# Mutating a nanobody against an archaeal lipocalin-like protein

The starting design was a nanobody (VHH) modelled against a lipocalin-like domain-containing protein from a Candidatus Bathyarchaeota archaeon. All structures and outcomes here were computed, and none was measured.

Target sequence: MSITDFVGTWRLQSVETRKEDGSLHRQGKRKGYLIYSPEGYMGVSFMKEGRTEFASGDIRGGTVDEKIEAFNGYISYSGRFEVKDDKVIHVIEVSLFPNWIGERQERFYSFEDDTLTLSTPLQLVGGMMLSSHLVWEKVRD

Starting nanobody: DVQLVESGGGLVQPGGSLRLSCAASESISRSNQLAWYRQGPGEQRELVAVIDRGGETGYADSVKGRFTISRDNAKNMVYLLMSNLRPEDTAVYYCNRPSSSPWGQGTQVTVSS

Predicted complex (target, then binder):
């Protein structure tokens, strides 16, 4: 697979976390977009459904608890990407979670029809060894 | 890019112990997760153990109770203490960040009766 196979806009269809043996740990409902540009950049944002609005209309307003909930319900990062064998590498430059800035994160990929599945290797997440599996559908004209 | 250099491999008898070391070229105090992987002959590389920034650990089922990962941020070191070694633990062992490239040369562990 080449860079041109990735280029485009992809809409999130499903998110799963899986245990070491491949069995389902948790499935969640998320909305999001993944964009790969011809220039070799990428951006991804996805969020929980049903996010609670802040009571304040001020973008800088909101309570501590509202900000924590908003942070916990959202993932976003962007940077460059590279394609190698069975992996796409996200070279993260901008990230909601600051600890990812500067990381090179590998994603295993699989194409089937108009879908792209991206998965992480096993990682420590919430005290458990889990992989994440996100199914993306290509957006057409 | 942080370079990670593995060492401490060798030949050991079944039931023996070995401690692997991973020296980092830069500070690892901000590294979110650090991990040991292994690759046996003709096999794919597999995660063995992971340790996060706060010291929480995770292990592959095949090594639980026998292997211990640790990190020393002051010395920029990651360790893998392997106990009760079995022939199936024979592999090249690599230290890396999860979801990171490139890989180091690794260190060979051979468990032979």
């Amino acid at each position: 697979m080449s860079i041109t196979d990735f280029v485009g806009t992809w809409r999130l269809q499903s998110v799963e976390t899986r245990k070491e043996d491949g069995s389902l740990h948790r499935q969640g409902k998320r909305k999001g977009y993944l964009i790969y540009s011809p220039e070799g950049y990428m951006g991804v944002s996805f969020m929980k459904e049903g996010r609670t609005e802040f009571a304040s209309g001020d973008i800088r307003g909101g309570t501590v608890d509202e900000k924590i909930e908003a942070f916990n319900g959202y993932i976003s990062y962007s940077g460059r990407f590279e394609v190698k064998d069975d992996k796409v590498i996200h070279v993260i430059e901008v990230s909601l979670f600051p600890n990812w800035i500067g990381e090179r994160q590998e994603r295993f990929y699989s194409f089937e029809d108009d879908t792209l599945t991206l998965s992480t290797p096993l990682q420590l997440v919430g005290g458990m060894m889990l992989s994440s599996h996100l199914v993306w559908e290509k957006v057409r004209d | 890019d942080v370079q990670l250099v593995e060492s401490g491999g060798g030949l050991v008898q079944p039931g023996g112990s070995l401690r692997l070391s991973c020296a980092a070229s830069e500070s690892i105090s901000r590294s979110n997760q650090l991990a040991w992987y292994r690759q046996g002959p003709g096999e794919q590389r597999e995660l063995v153990a992971v340790i996060d920034r706060g010291g929480e650990t995770g292990y592959a089922d095949s090594v639980k109770g026998r292997f211990t990962i640790s990190r020393d941020n002051a010395k920029n070191m990651v360790y893998l203490l392997m106990s009760n070694l079995r022939p199936e633990d024979t592999a090249v062992y690599y230290c890396n960040r999860p979801s990171s490239s490139p890989w180091g040369q690794g260190t060979q562990v051979t468990v032979s009766s």

Numbering is sequential along each chain and follows no antibody scheme.

The nanobody's framework Leu47 and CDR2 residues Val50, Asp52 and Glu56 covered a hydrophobic patch formed by target Leu122, Leu124 and Met129. In CDR1, Asn32 hydrogen-bonded to target Asn99 and Glu103, and Gln33 to the backbone of target Leu124. CDR3 lay against target Glu106, Pro121 and Gln123, with Ser99 pairing backbone to backbone with Glu106.

Each variant was built from and compared with the reference, the best design so far. Mutations always refer to the nanobody.

## D52W+S99T

This pair was predicted to impair binding. No reliable pose emerged, so the fate of Asp52's packing on target Leu124 and Ser99's bonds to target Glu106 and Gln123 was unknown. Tryptophan's bulk or threonine's branching may have fitted poorly.

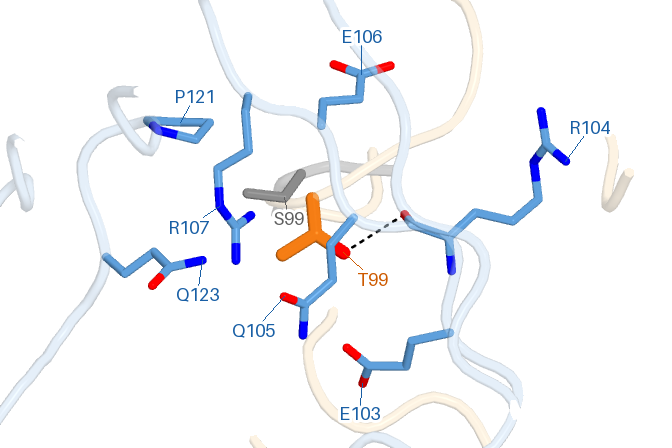
S99T near target Glu106, Pro121 and Gln123, with the old side chain gray, the new one orange and target residues blue. These views use one predicted model apiece and draw its polar contacts as dashes; only those that persist from model to model count as bonds in the text.

## D52L+S99N

Predicted binding was stronger, and this variant became the reference. Leu52 packed on target Leu124 as aspartate had, plausibly a better match because no charge lay against the hydrocarbon. Binder Asn99 kept the backbone pairing with target Glu106 and added packing on Gln105, but lost the hydrogen bond to Gln123. Binder Gln33 stopped packing on target Leu124.

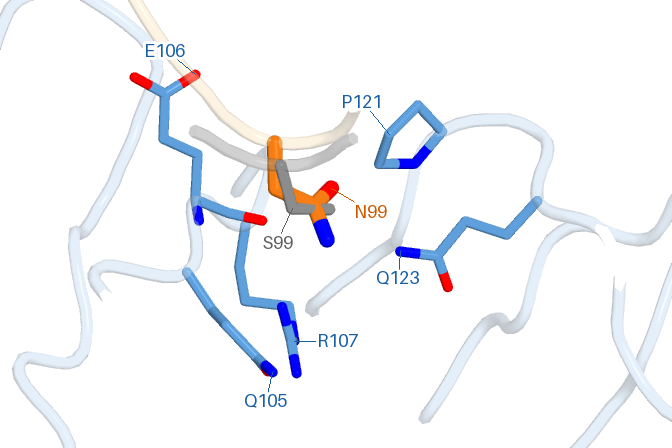
S99N beside target Gln105, Glu106, Pro121 and Gln123.

## T57L+S100G

These mutations were predicted to be deleterious. Before and after, position 57 only grazed target Leu124, and position 100 target Glu106. Glycine may have loosened CDR3, but the contacts offered no explanation.

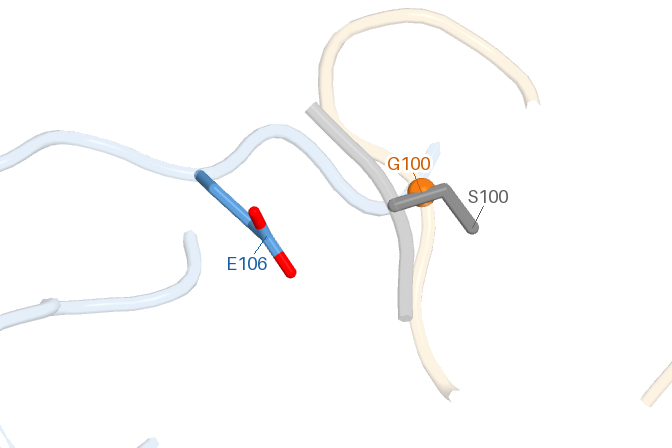
S100G next to target Glu106.

## N32L

Predicted binding was far weaker, and the complex could not be modelled with confidence. Asn32 had packed on and hydrogen-bonded to target Asn99. Leucine is similar in size but lacks the amide, suggesting that polarity mattered here.

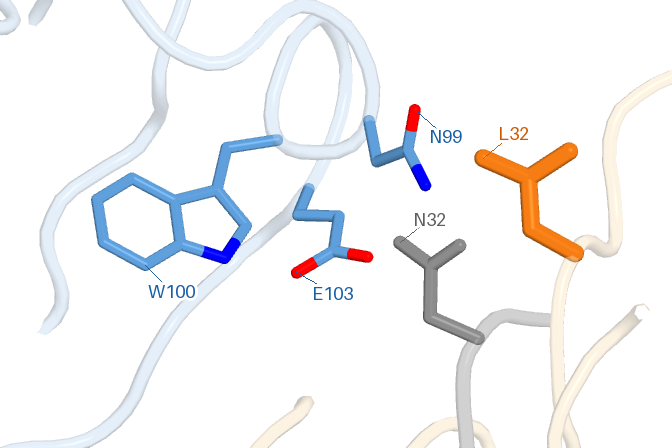
N32L with target Asn99, Trp100 and Glu103.

## S100E

S100E was predicted to be neutral and was not kept. Serine had brushed target Glu106, whereas glutamate brushed target Arg104 without forming a salt bridge. Elsewhere, binder Gln33 lost its bond to target Leu124, and binder Asn99 its packing on target Pro121.

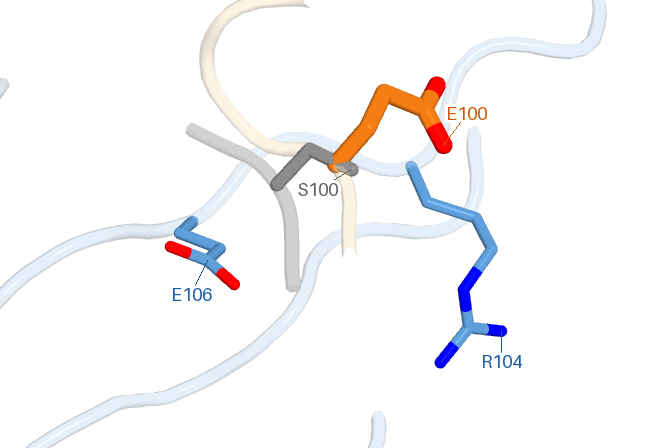
S100E near target Arg104 and Glu106.

## G58V

This CDR2 mutation was predicted to impair binding. Valine packed on target Leu124 and Met129, which glycine had scarcely reached, and binder Gln33 regained packing on Leu124. However, binder Glu56 left Leu124, and binder Asp61 lost both its backbone bond and its like-charge contact with target Glu20. The added bulk may have shifted the nanobody.

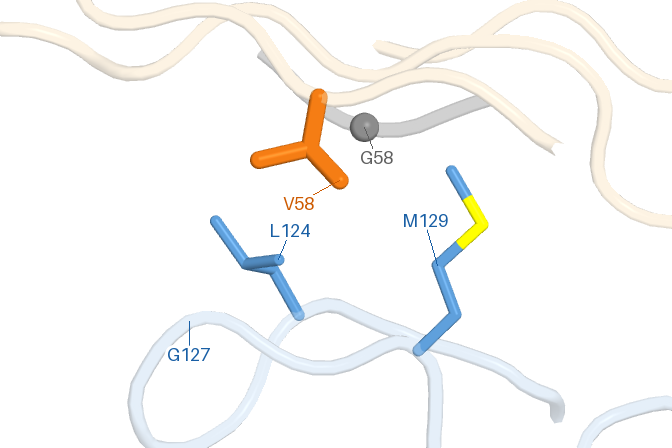
G58V facing target Leu124, Gly127 and Met129.

## L52P

Proline was predicted to be strongly deleterious. Leu52 had rested on target Leu124, but the variant had no dependable pose. Proline restricts the backbone and lacks an amide hydrogen, so it may have distorted CDR2.

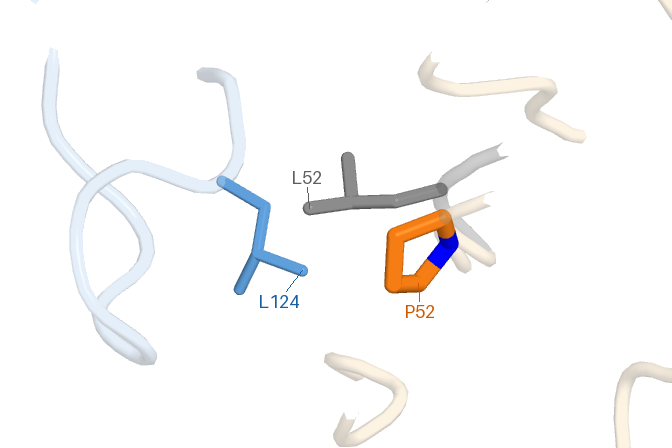
L52P beside target Leu124.

## N32T

With threonine, predicted binding was weaker. Like asparagine, it packed on and hydrogen-bonded to target Asn99, so the contacts did not explain the loss. Together with N32L, this suggested a need for asparagine's shape as well as its polarity.

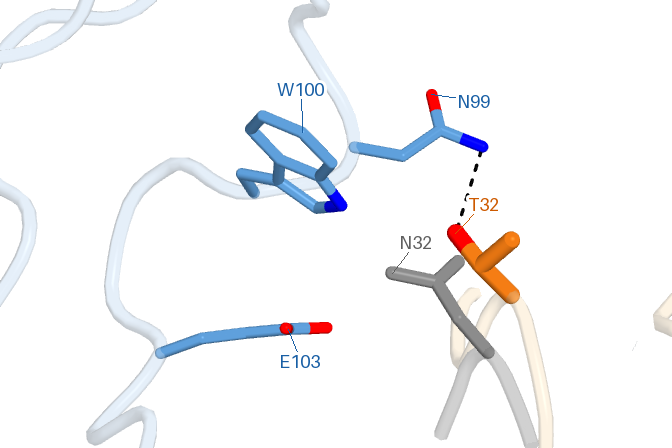
N32T with target Asn99, Trp100 and Glu103.

## Y59Q

Predicted binding was essentially unchanged, and Tyr59 stayed. Both side chains lay at the margin of target Glu20 and Met129, so the aromatic ring probably contributed little.

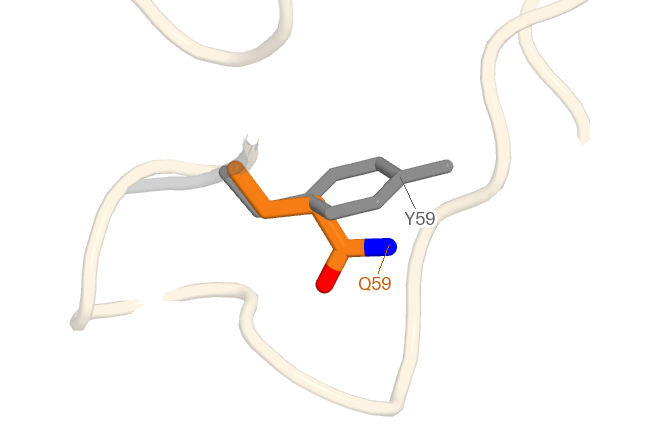
Y59Q, with no target residue close enough to be drawn.

## N99S

This reversion was predicted to be neutral, and binder Asn99 was retained. Serine still packed on target Glu106, but lost the backbone pairing and the packing on target Gln105 and Pro121. The small effect suggested that D52L had supplied most of the earlier gain.

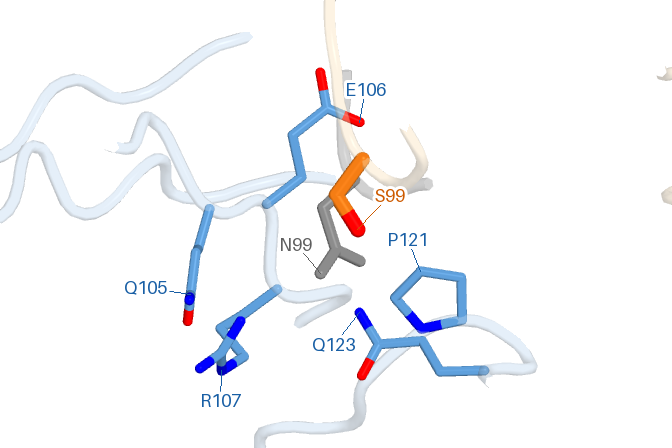
N99S beside target Gln105, Glu106 and Pro121.

## V50I

V50I was predicted to improve binding and gave the new reference. In the preceding reference, valine had packed only on target Met129, while isoleucine also reached Gln123 and Leu124. Its extra carbon probably filled space over the hydrophobic patch.

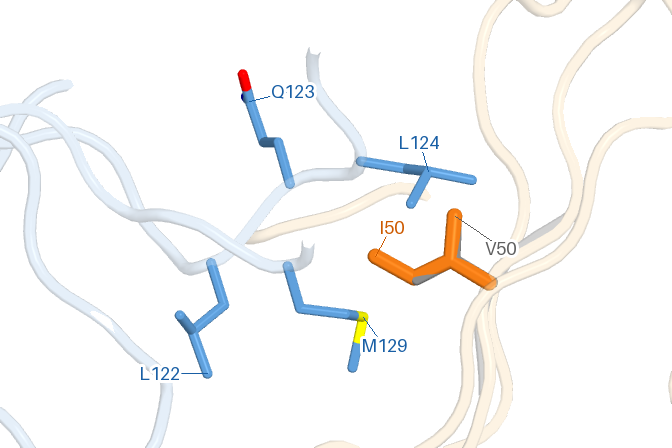
V50I against target Gln123, Leu124 and Met129.

## L52Q+N99G

Together these left predicted binding about the same and were not adopted. Packing on target Leu124 from position 52, and on target Pro121 from position 99, faded to light contact. Binder Asn32 also stopped packing on target Asn99. Glutamine's apparent acceptability hinted that removing Asp52's charge had mattered more than adding leucine, although the paired mutation left this uncertain.

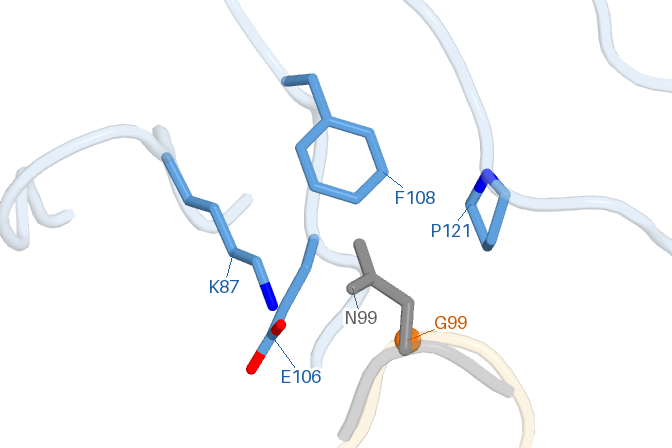
N99G near target Lys87, Glu106 and Pro121.

## G58M+S101K

The combination was predicted to impair binding severely, and it yielded no trustworthy pose. Gly58 had lightly touched target Leu124 and Met129, and Ser101 target Lys84 and Glu106. Crowding at position 58 would agree with G58V, but the lysine could also have been responsible.

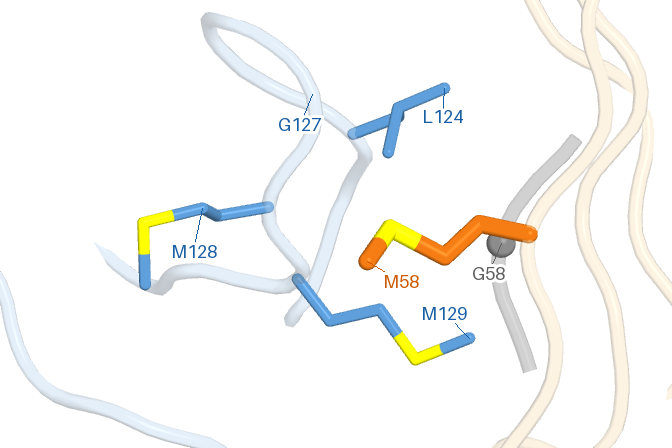
G58M facing target Leu124, Met128 and Met129.

## I50L+S101D

This pair was predicted to be beneficial and became the reference. Leu50 kept isoleucine's packing on target Gln123, Leu124 and Met129. Where Ser101 had been marginal, Asp101 made a backbone hydrogen bond to target Glu106, despite bringing like charges together. Binder Pro98 gained packing on target Pro121. CDR3 may have settled more closely, but neither mutation could be credited alone.

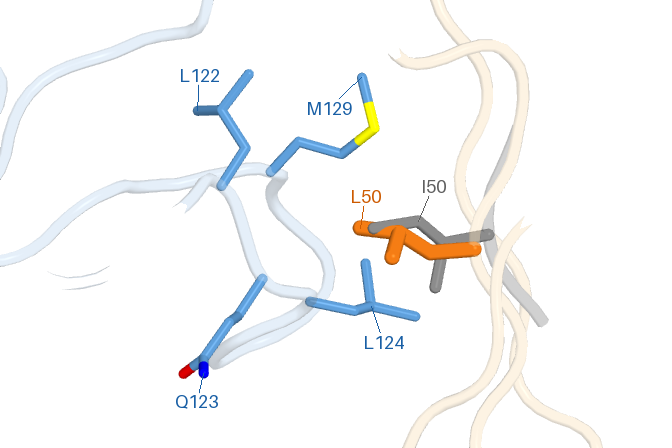
I50L against target Gln123, Leu124 and Met129.

## N32S+E56V

Predicted binding weakened. Ser32 hydrogen-bonded to target Glu103 but gave up asparagine's bond and packing with target Asn99. Position 56 remained peripheral to target Leu124, and binder Asp61 regained its backbone bond to target Glu20. Earlier results at position 32 made serine the likelier cause, though it was not tested alone.

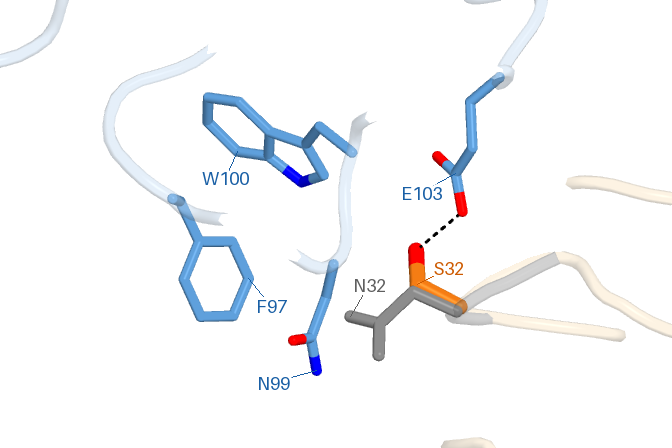
N32S with target Phe97, Asn99 and Glu103.

## L50V+D101T

Here predicted binding was much weaker. Val50 held target Met129 but no longer packed on Gln123 or Leu124, and Thr101 lost the backbone bond to target Glu106. Binder Asp61 recovered its bond to target Glu20, and binder Arg97 moved away from the like-charged target Arg104, but these changes did not compensate. The loss agreed with V50I, though threonine may have contributed.

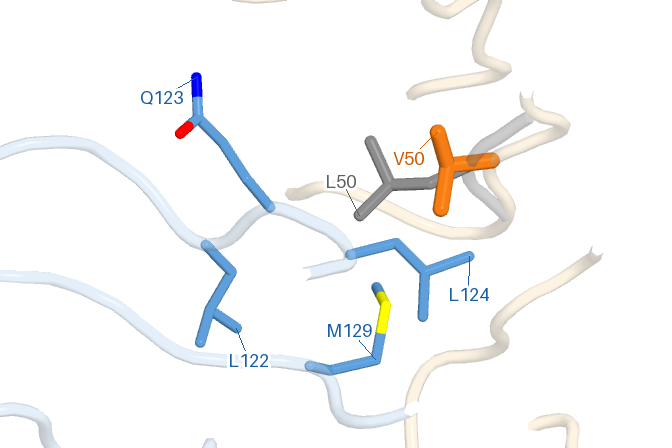
L50V against target Gln123, Leu124 and Met129.

## P98N+D101S

These CDR3 mutations were predicted to be deleterious. Pro98 had packed on target Pro121 and Gln123, whereas asparagine only skimmed target Glu103 and Arg104. Binder Gln33 also lost its packing on target Gln123 and its bond to Leu124. Ser101 kept the backbone bond to target Glu106 without the charge repulsion, so losing the rigid proline was the more plausible cause.

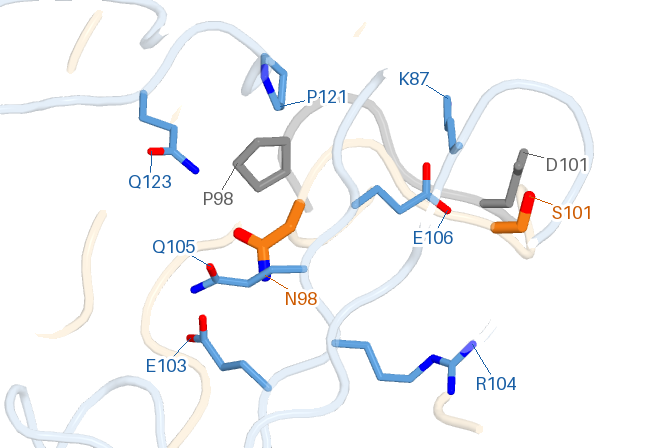
P98N+D101S among target Arg104, Glu106, Pro121 and Gln123.

## The resulting design

The best design carried V50L+D52L+S99N+S101D. Its predicted binding was far stronger than that of the start, with moderate confidence in the modelled interface.

Final nanobody: DVQLVESGGGLVQPGGSLRLSCAASESISRSNQLAWYRQGPGEQRELVALILRGGETGYADSVKGRFTISRDNAKNMVYLLMSNLRPEDTAVYYCNRPNSDPWGQGTQVTVSS

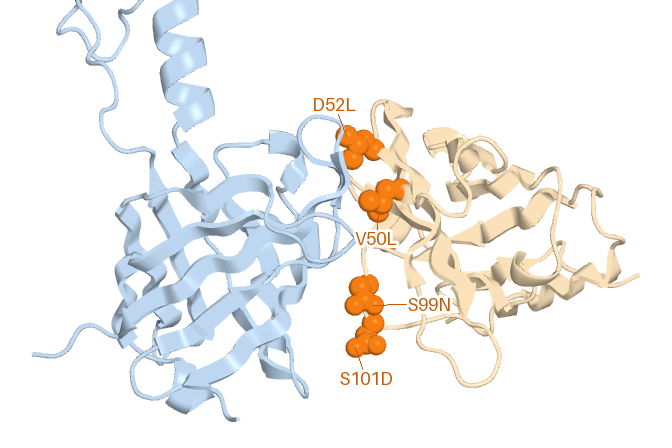
The whole final complex, with the target pale blue, the nanobody pale orange and side chains that differ from the start as orange spheres.

## What the target wants from a binder

The predictions favored hydrophobic cover for target Leu122, Leu124 and Met129, provided by binder Leu47, Leu50 and Leu52. Position 50 did better with isoleucine or leucine than with valine, apparently by also reaching target Gln123 and Leu124. Position 52 seemed to prefer an uncharged, medium-sized side chain.

On the polar side, they favored binder Asn32 opposite target Asn99 and Glu103, with Gln33 bonding to the backbone of target Leu124. In CDR3, the best arrangement had Pro98 on target Pro121 and Gln123, and a backbone bond from position 101 to target Glu106. Aspartate there was part of the best design, but its charge was never shown to help. Binder positions 59 and 99 appeared tolerant, as did glutamate at 100.

The predictions argued against replacing Asn32, putting proline at 52 or enlarging Gly58. Tryptophan at 52, glycine at 100 and the loss of Pro98 were also suspect, although each was tested only alongside another mutation.